Nanobody design against a HicB-like antitoxin

The target was the HicB-like antitoxin domain-containing protein of a Catenulispora toxin-antitoxin system. The site spanned a helical face, the strands beside it and nearby loops.

Target sequence: MTGPATPETYRAIAELDGEWWVVTVPDLRGVYTQGRTYEQARAMARDAIATMLDTAPDRVAVAMEVRLPGHAEDTISEVARARAARDEAAAAEQRKLRESARRLKAAGVKVVDAAVLLGVSKQRVYQLLTDH

Starting nanobody: QVQLQESGGGLVQPGGSLRLSCAASGSISSLNRVGWYRQAPGKQREQVATIYSGGKAYYADSVKGRFTISRDNAKNTVYLQMNSLKPEDTAVYYCNAGWPVGPYRPGNSWGQGTQVTVSS

Predicted structure:
């Protein structure tokens, strides 16, 4: 059950029309706005949605979907996927470091040696052994 | 910061016309949008027509072909010409403006409303 303070998310389509970002909201007919920059267009879309719904702006979240000629927006998705992969690999590394520090301690390896073997500082080994 | 004052409402017979005015306290050329909304008793407020800084106008399906929104930048006023009025157009009509204050923060302002009643 979502609480009353959780904003509702609306999908918004952003396209370029000359020097303007033009935004439409498919699920709310009649919401149409624009901005000189992408961020301005998003802010104006949130405002327009809140105005249409007669609700506070902090009750509205906007999920912008960019549409550009030749599917140029695909490069944005490529960067996002690469970042997500990097973040997941970093999280996996942290989990493995924690597991390995514990196993090395259980095998009798001193903290100073575990740090060398895992390629981290002694302080980091202590942190890994105290994390839950 | 922008103050809005509606005028031009009243009682009119079906098929009649009214022109609503929304006078702004500042330049309307800096406003991202200015629009008309209406609220009938017991109903949610709905968008009627909006004019954007680029000149494009939106109309709700229920008013297309009958209503025209326009702006006069010299008078800082937005108009709603309402023709072929029907009883279902009866509502309080509100003017609303939105404008960018910065890259992430919009200004938003409402007028006090003007009553339109379509009845024989």
């Amino acid at each position: 059950m979502t609480g009353p303070a959780t904003p509702e998310t609306y999908r918004a389509i952003a396209e370029l029309d000359g020097e303007w970002w033009v935004v439409t909201v498919p699920d709310l007919r009649g919401v149409y706005t624009q901005g000189r920059t992408y961020e301005q267009a998003r802010a104006m879309a949130r405002d327009a949605i809140a105005t249409m719904l007669d609700t506070a702006p902090d009750r509205v979240a906007v999920a912008m979907e960019v549409r550009l000629p030749g599917h140029a927006e695909d490069t944005i998705s490529e960067v996002a996927r690469a970042r997500a992969a990097r973040d997941e690999a970093a999280a996996a590394e942290q989990r493995k470091l924690r597991e390995s520090a514990r196993r090395l301690k259980a095998a009798g390896v001193k903290v100073v040696d575990a740090a060398v073997l895992l390629g981290v500082s002694k302080q980091r080994v202590y942190q890994l052994l105290t994390d839950h | 910061q922008v103050q809005l004052q509606e005028s031009g409402g009243g009682l009119v017979q079906p098929g009649g016309s009214l022109r609503l005015s929304c006078a702004a306290s500042g330049s309307i050329s800096s406003l991202n949008r200015v629009g008309w909304y209406r609220q009938a008793p017991g109903k949610q407020r709905e968008q009627v027509a909006t004019i954007y800084s680029g000149g494009k106008a939106y109309y709700a399906d229920s008013v297309k072909g009958r209503f025209t929104i326009s702006r006069d930048n010299a008078k800082n006023t937005v108009y709603l010409q309402m023709n072929s009025l029907k009883p279902e157009d009866t509502a309080v009509y509100y003017c609303n403006a939105g404008w960018p204050v910065g890259p992430y923060r919009p200004g938003n302002s409402w007028g006090q409303g003007t009553q339109v009643t379509v009845s024989s």

All structures and outcomes here were computed predictions, plausible guesses rather than measurements. Residues are numbered sequentially along each chain, without an antibody scheme. Every mutation was in the binder, and each candidate was built on and compared with the running best, initially the starting nanobody.

The first candidate changed W to M at position 99 in CDR3, where the tryptophan only grazed target M44. It ranked worse. The variant could not be placed reliably, and so faint an original contact does not explain the loss. The ring may have supported the loop's shape.

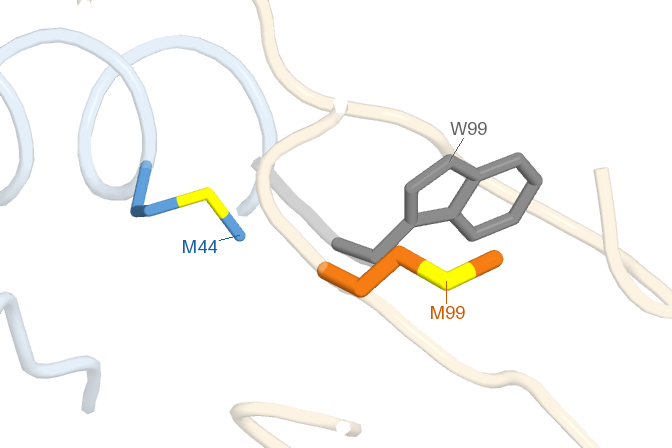
W to M at position 99 near target M44, with the old side chain gray, the new one orange and target residues blue. Here and below, any dashes link polar atoms that lie close in one sampled model; the description keeps to bonds found in a majority of the models.

G to N at position 98 replaced a CDR3 glycine that brushed target M44 and D47. The predicted effect was negative, even though the asparagine hydrogen-bonded to D47 and packed against it. Crowding or backbone strain may have outweighed the new bond.

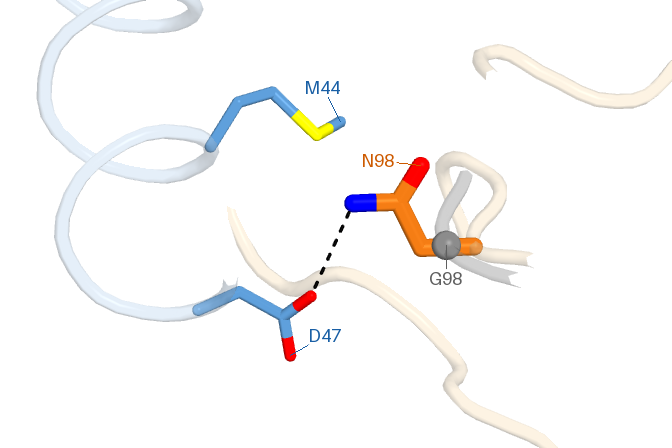
G to N at position 98, with target M44 and D47.

One candidate paired Y to M at position 58 in CDR2 with P to N at position 100 in CDR3. The tyrosine had rested on target G30, and the proline on Q40 and M44. It ranked far worse, with no dependable binding arrangement. Losing either ring could have cost packing, but the mutations were not tested separately.

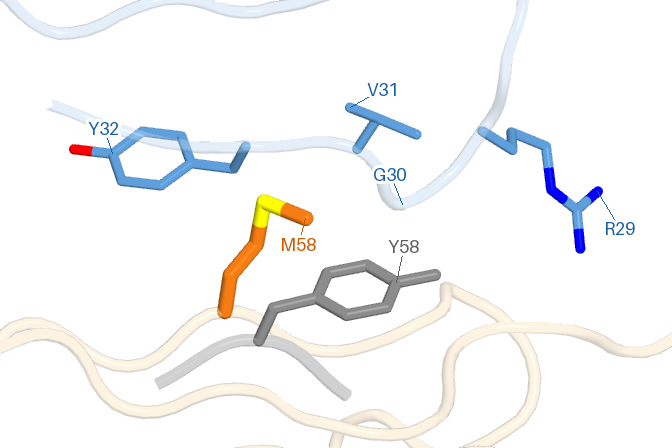
Y to M at position 58, with target R29, G30, V31 and Y32.

G to I at position 54 altered a CDR2 glycine that scarcely reached target Q34. This was predicted to stabilize the complex and became the running best. The isoleucine packed on target Y32, probably supplying nonpolar surface that glycine lacked. Binder Y58 also reached target R29, and the binder's G102 backbone hydrogen-bonded to Q40.

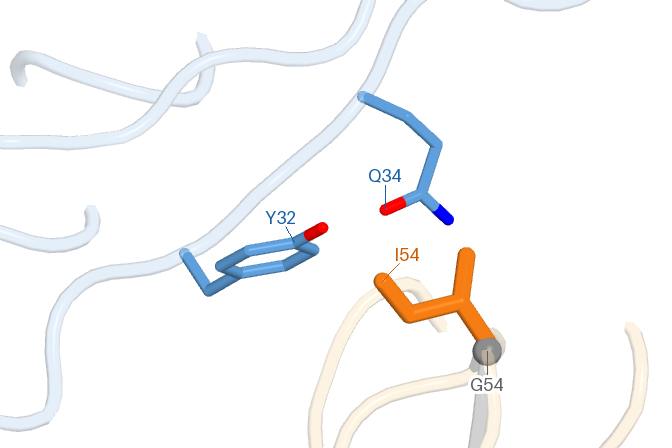
G to I at position 54 near target Y32 and Q34, with the old binder laid onto the new pose.

Y to F at position 52 in CDR2 came with G to A at position 98. The tyrosine had packed on target Y32 and hydrogen-bonded to the G30 backbone, while the glycine brushed M44 and D47. The pair ranked about the same and was not kept. The phenylalanine packed on target Y32 and T33, the alanine stayed marginal, and binder I54 moved from Y32 to W20. The tyrosine hydroxyl seemed dispensable, unless the mutations offset each other.

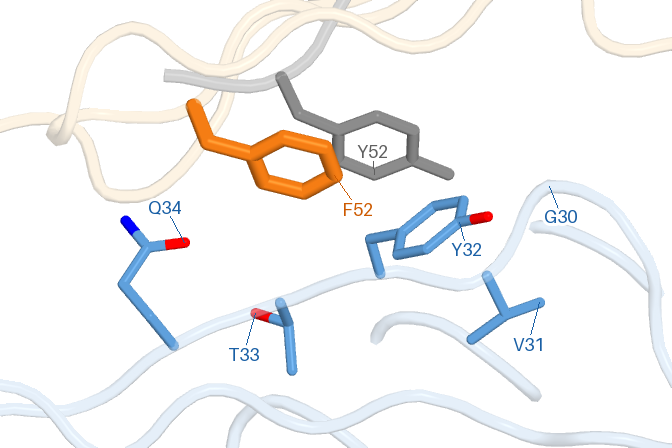
Y to F at position 52, with target G30 through Q34.

R to L at position 33 in CDR1 was combined with Y to H at position 52. The arginine had formed a salt bridge with target D47, hydrogen-bonded to T51 and packed on D47 and A48; the tyrosine contacted G30 and Y32. The result was a far poorer predicted binder that could not be positioned with confidence. Leucine cannot form a salt bridge, a plausible cause, though the histidine may have contributed.

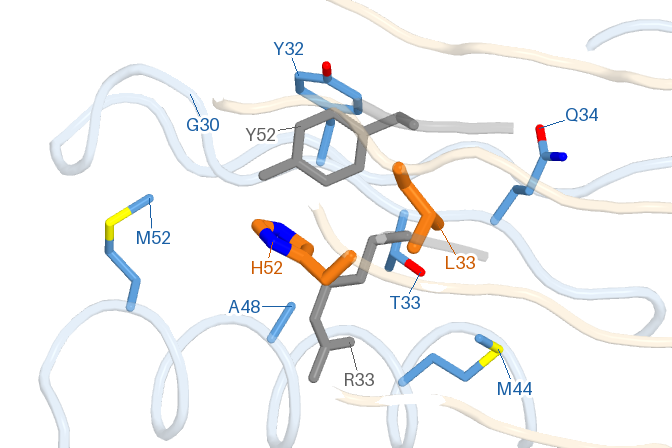
R to L at position 33 and Y to H at position 52, with target G30, Y32, T33, Q34, M44, A48 and M52.

In CDR3, P to K at position 103 accompanied Y to A at position 104. The proline's backbone had hydrogen-bonded to that of target Q40, and the tyrosine lay against E39. The predicted effect was strongly negative, and no trustworthy pose emerged. A looser loop, lost aromatic packing or both could account for it.

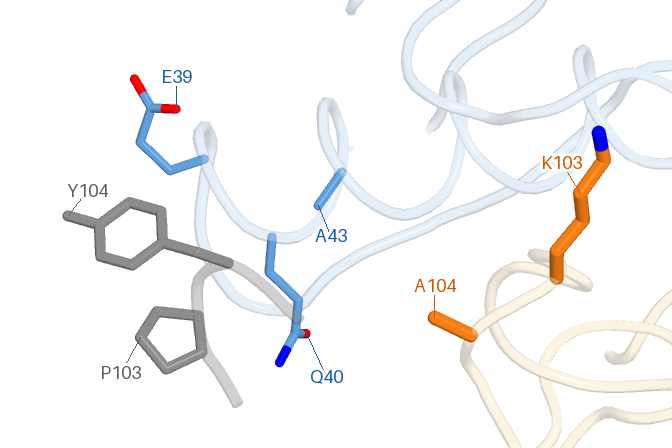
P to K at position 103 and Y to A at position 104 near target E39, Q40 and A43, with the variant laid onto the earlier pose.

G to L at position 102 replaced the CDR3 glycine whose backbone bonded to target Q40. It was predicted to be harmless but no help, and was set aside. The leucine found no lasting partner. Binder P103 lost its backbone bond to Q40, while P106 gained packing on target A43, perhaps in compensation.

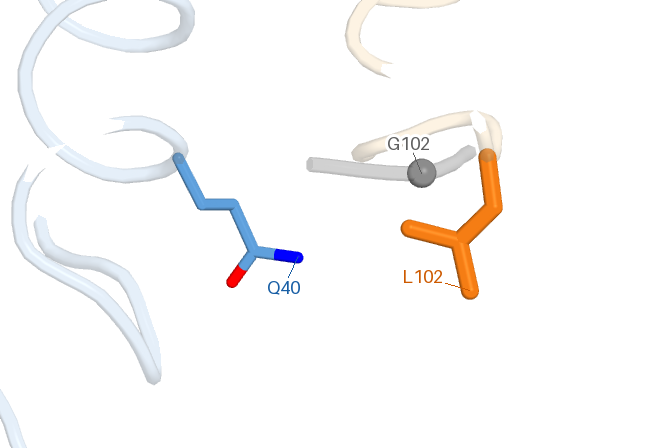
G to L at position 102, with target Q40.

G to K at position 102 replaced that same Q40-bonded glycine. The ranking hardly moved, and the glycine stayed. Lysine also made no stable contact, and binder P106 again reached target A43. Side chains here probably faced solvent, where neither nonpolar bulk nor charge mattered much.

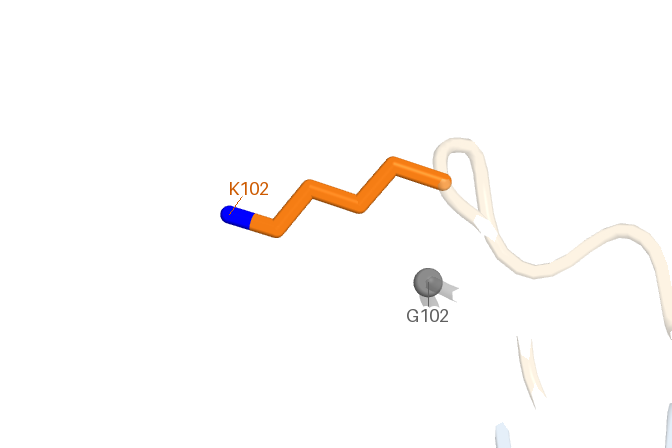
G to K at position 102, with no target residue close enough to draw.

S to T at position 53 in CDR2 was paired with Y to R at position 104. The serine had hydrogen-bonded to target Q34, and the tyrosine packed on E39. This candidate was a better predicted binder, and both mutations were carried forward. Threonine kept the Q34 bond, while arginine kept the E39 packing and added a salt bridge, although binder G102 lost its bond to Q40. Charge pairing is a likely explanation, but neither mutation was isolated.

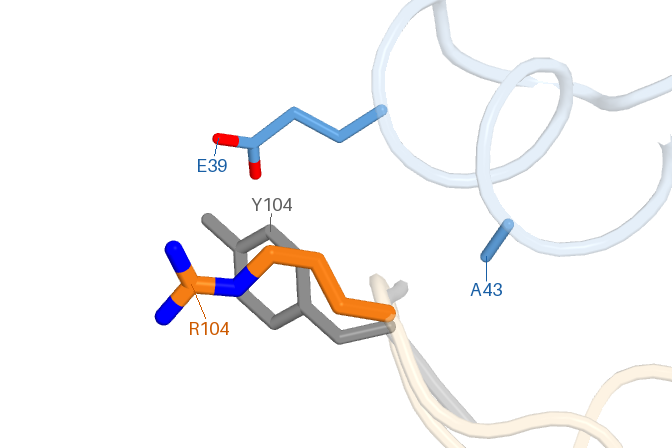
Y to R at position 104, with target E39 and A43.

Y to L at position 52 removed a ring that now packed on target Y32 and T33 and hydrogen-bonded to the G30 and Y32 backbones. It ranked better and became the running best. The leucine packed on target T33 and Q34. Binder T50 gained contact with target Y32, binder Q47 with G30, and binder N32 a hydrogen bond to Q40. Binder R33 and Y37 let go of target T51, and I54 left Y32. The smaller side chain may have let the binder settle more snugly against the strand.

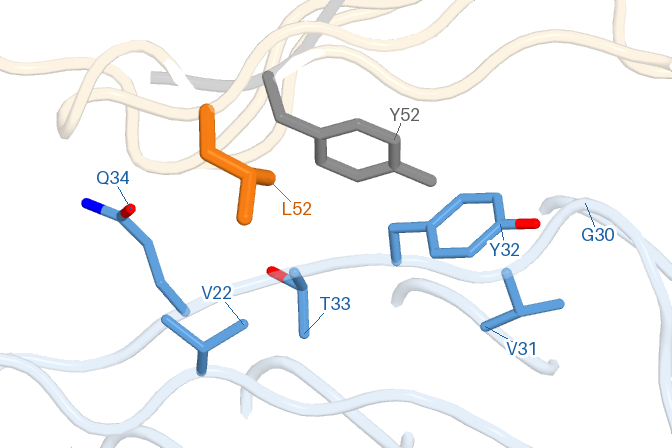
Y to L at position 52, with target V22 and G30 through Q34.

N to F at position 108 replaced a CDR3 asparagine that hydrogen-bonded to target D47 and T51 and packed on D47. The mutation was predicted to be harmful. Phenylalanine kept only the packing, and a new contact between binder Y37 and target M52 apparently did not make up for the lost bonds.

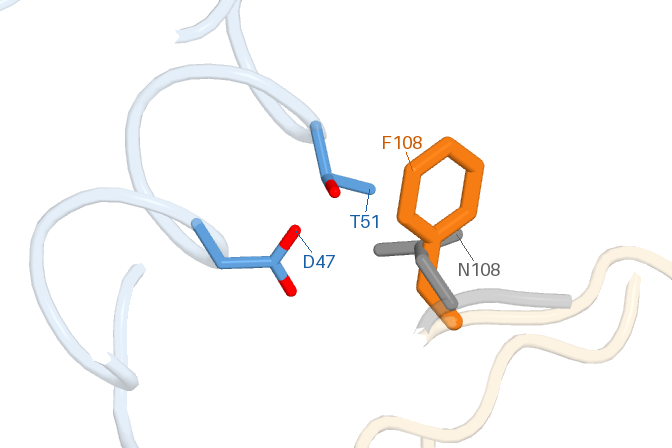
N to F at position 108, with target D47 and T51.

T to S at position 50 in CDR2 was tried with P to K at position 103. The threonine had packed on target Y32, while the proline by now only skimmed Q40. Together they were predicted to destabilize the complex greatly. Serine hardly reached G30 and Y32, and lysine found no consistent partner. Despite new hydrogen bonds elsewhere, binder N32 and P100 lost contacts with target Q40, and R104 lost its E39 salt bridge. Both candidates with this lysine fared badly, suggesting that the proline shaped CDR3, though it was never changed alone.

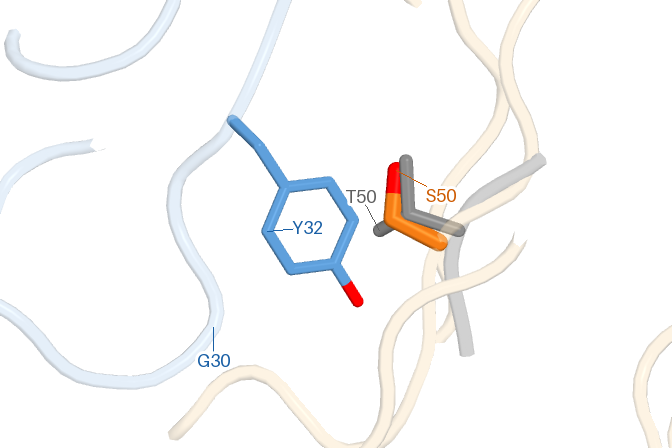
T to S at position 50, with target G30 and Y32.

R to P at position 33 replaced the arginine that formed a salt bridge with target D47, hydrogen-bonded to T33 and packed on T33 and A48. It ranked far worse. The proline only grazed target Y32, and the binder shifted, with CDR2 picking up V22 and T24. Binder N32 lost its hydrogen bonds to Q34 and Q40, and binder R45 its salt bridge with target D54. The arginine probably anchored the pose, though proline may also have distorted CDR1.

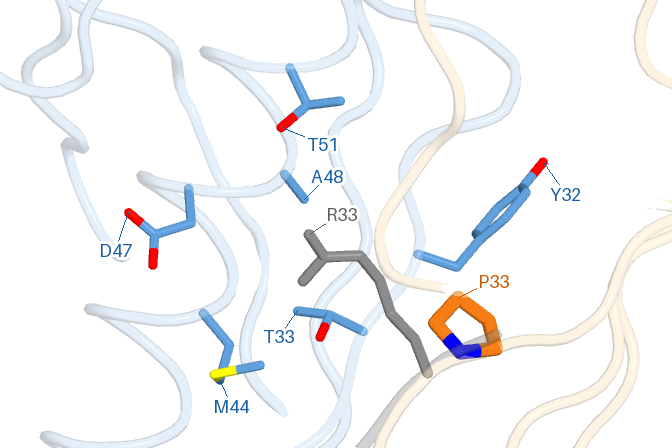
R to P at position 33, with target Y32, T33, M44, D47, A48 and T51.

N to Y at position 108 replaced the asparagine bonded to target D47 and T51. This was a poorer predicted binder. Tyrosine packed on D47 but restored neither bond despite its hydroxyl, while binder L52 reached target V22. As with phenylalanine, a large ring seemed a poor substitute for the short amide.

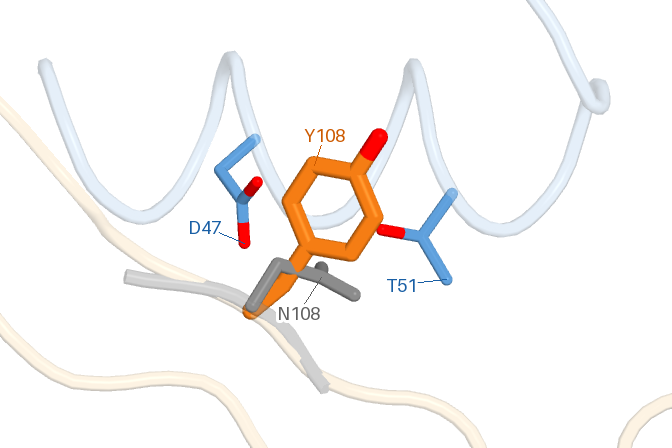
N to Y at position 108, with target D47 and T51.

The overall best design carried L52, T53, I54 and R104. It ranked far better than the start, with moderate confidence in its predicted interface.

Final nanobody: QVQLQESGGGLVQPGGSLRLSCAASGSISSLNRVGWYRQAPGKQREQVATILTIGKAYYADSVKGRFTISRDNAKNTVYLQMNSLKPEDTAVYYCNAGWPVGPRRPGNSWGQGTQVTVSS

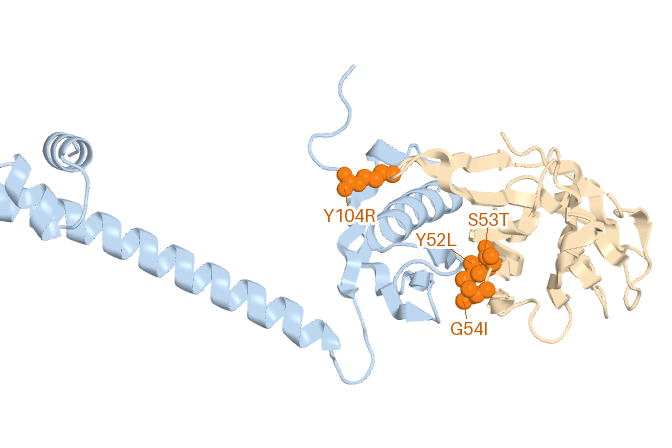
The final complex, with the target pale blue, the binder pale orange and side chains differing from the start as orange spheres.

Along the target's helical face, the predictions favored charged and polar partners: binder R33 for D47, the short amide of N108 for D47 and T51, and probably R104 for E39. Along the strands, they favored aliphatic side chains, with binder L52 on target T33 and Q34 and I54 finally on D17 and W20, alongside T53 hydrogen-bonded to Q34 and T50 and Y58 packed on Y32. Binder N32 linked the two regions through target Q34, Q40 and M44. Modelled salt bridges from binder R45, K56 and D61 to target D54, D17 and R29, respectively, went untested.

Position 102 tolerated both substitutions tried. The predictions argued against replacing binder R33, aromatic rings at 108, asparagine at 98 and methionine at 99. They also suggested keeping binder T50, Y58, P100 and P103, though that evidence came only from paired mutations.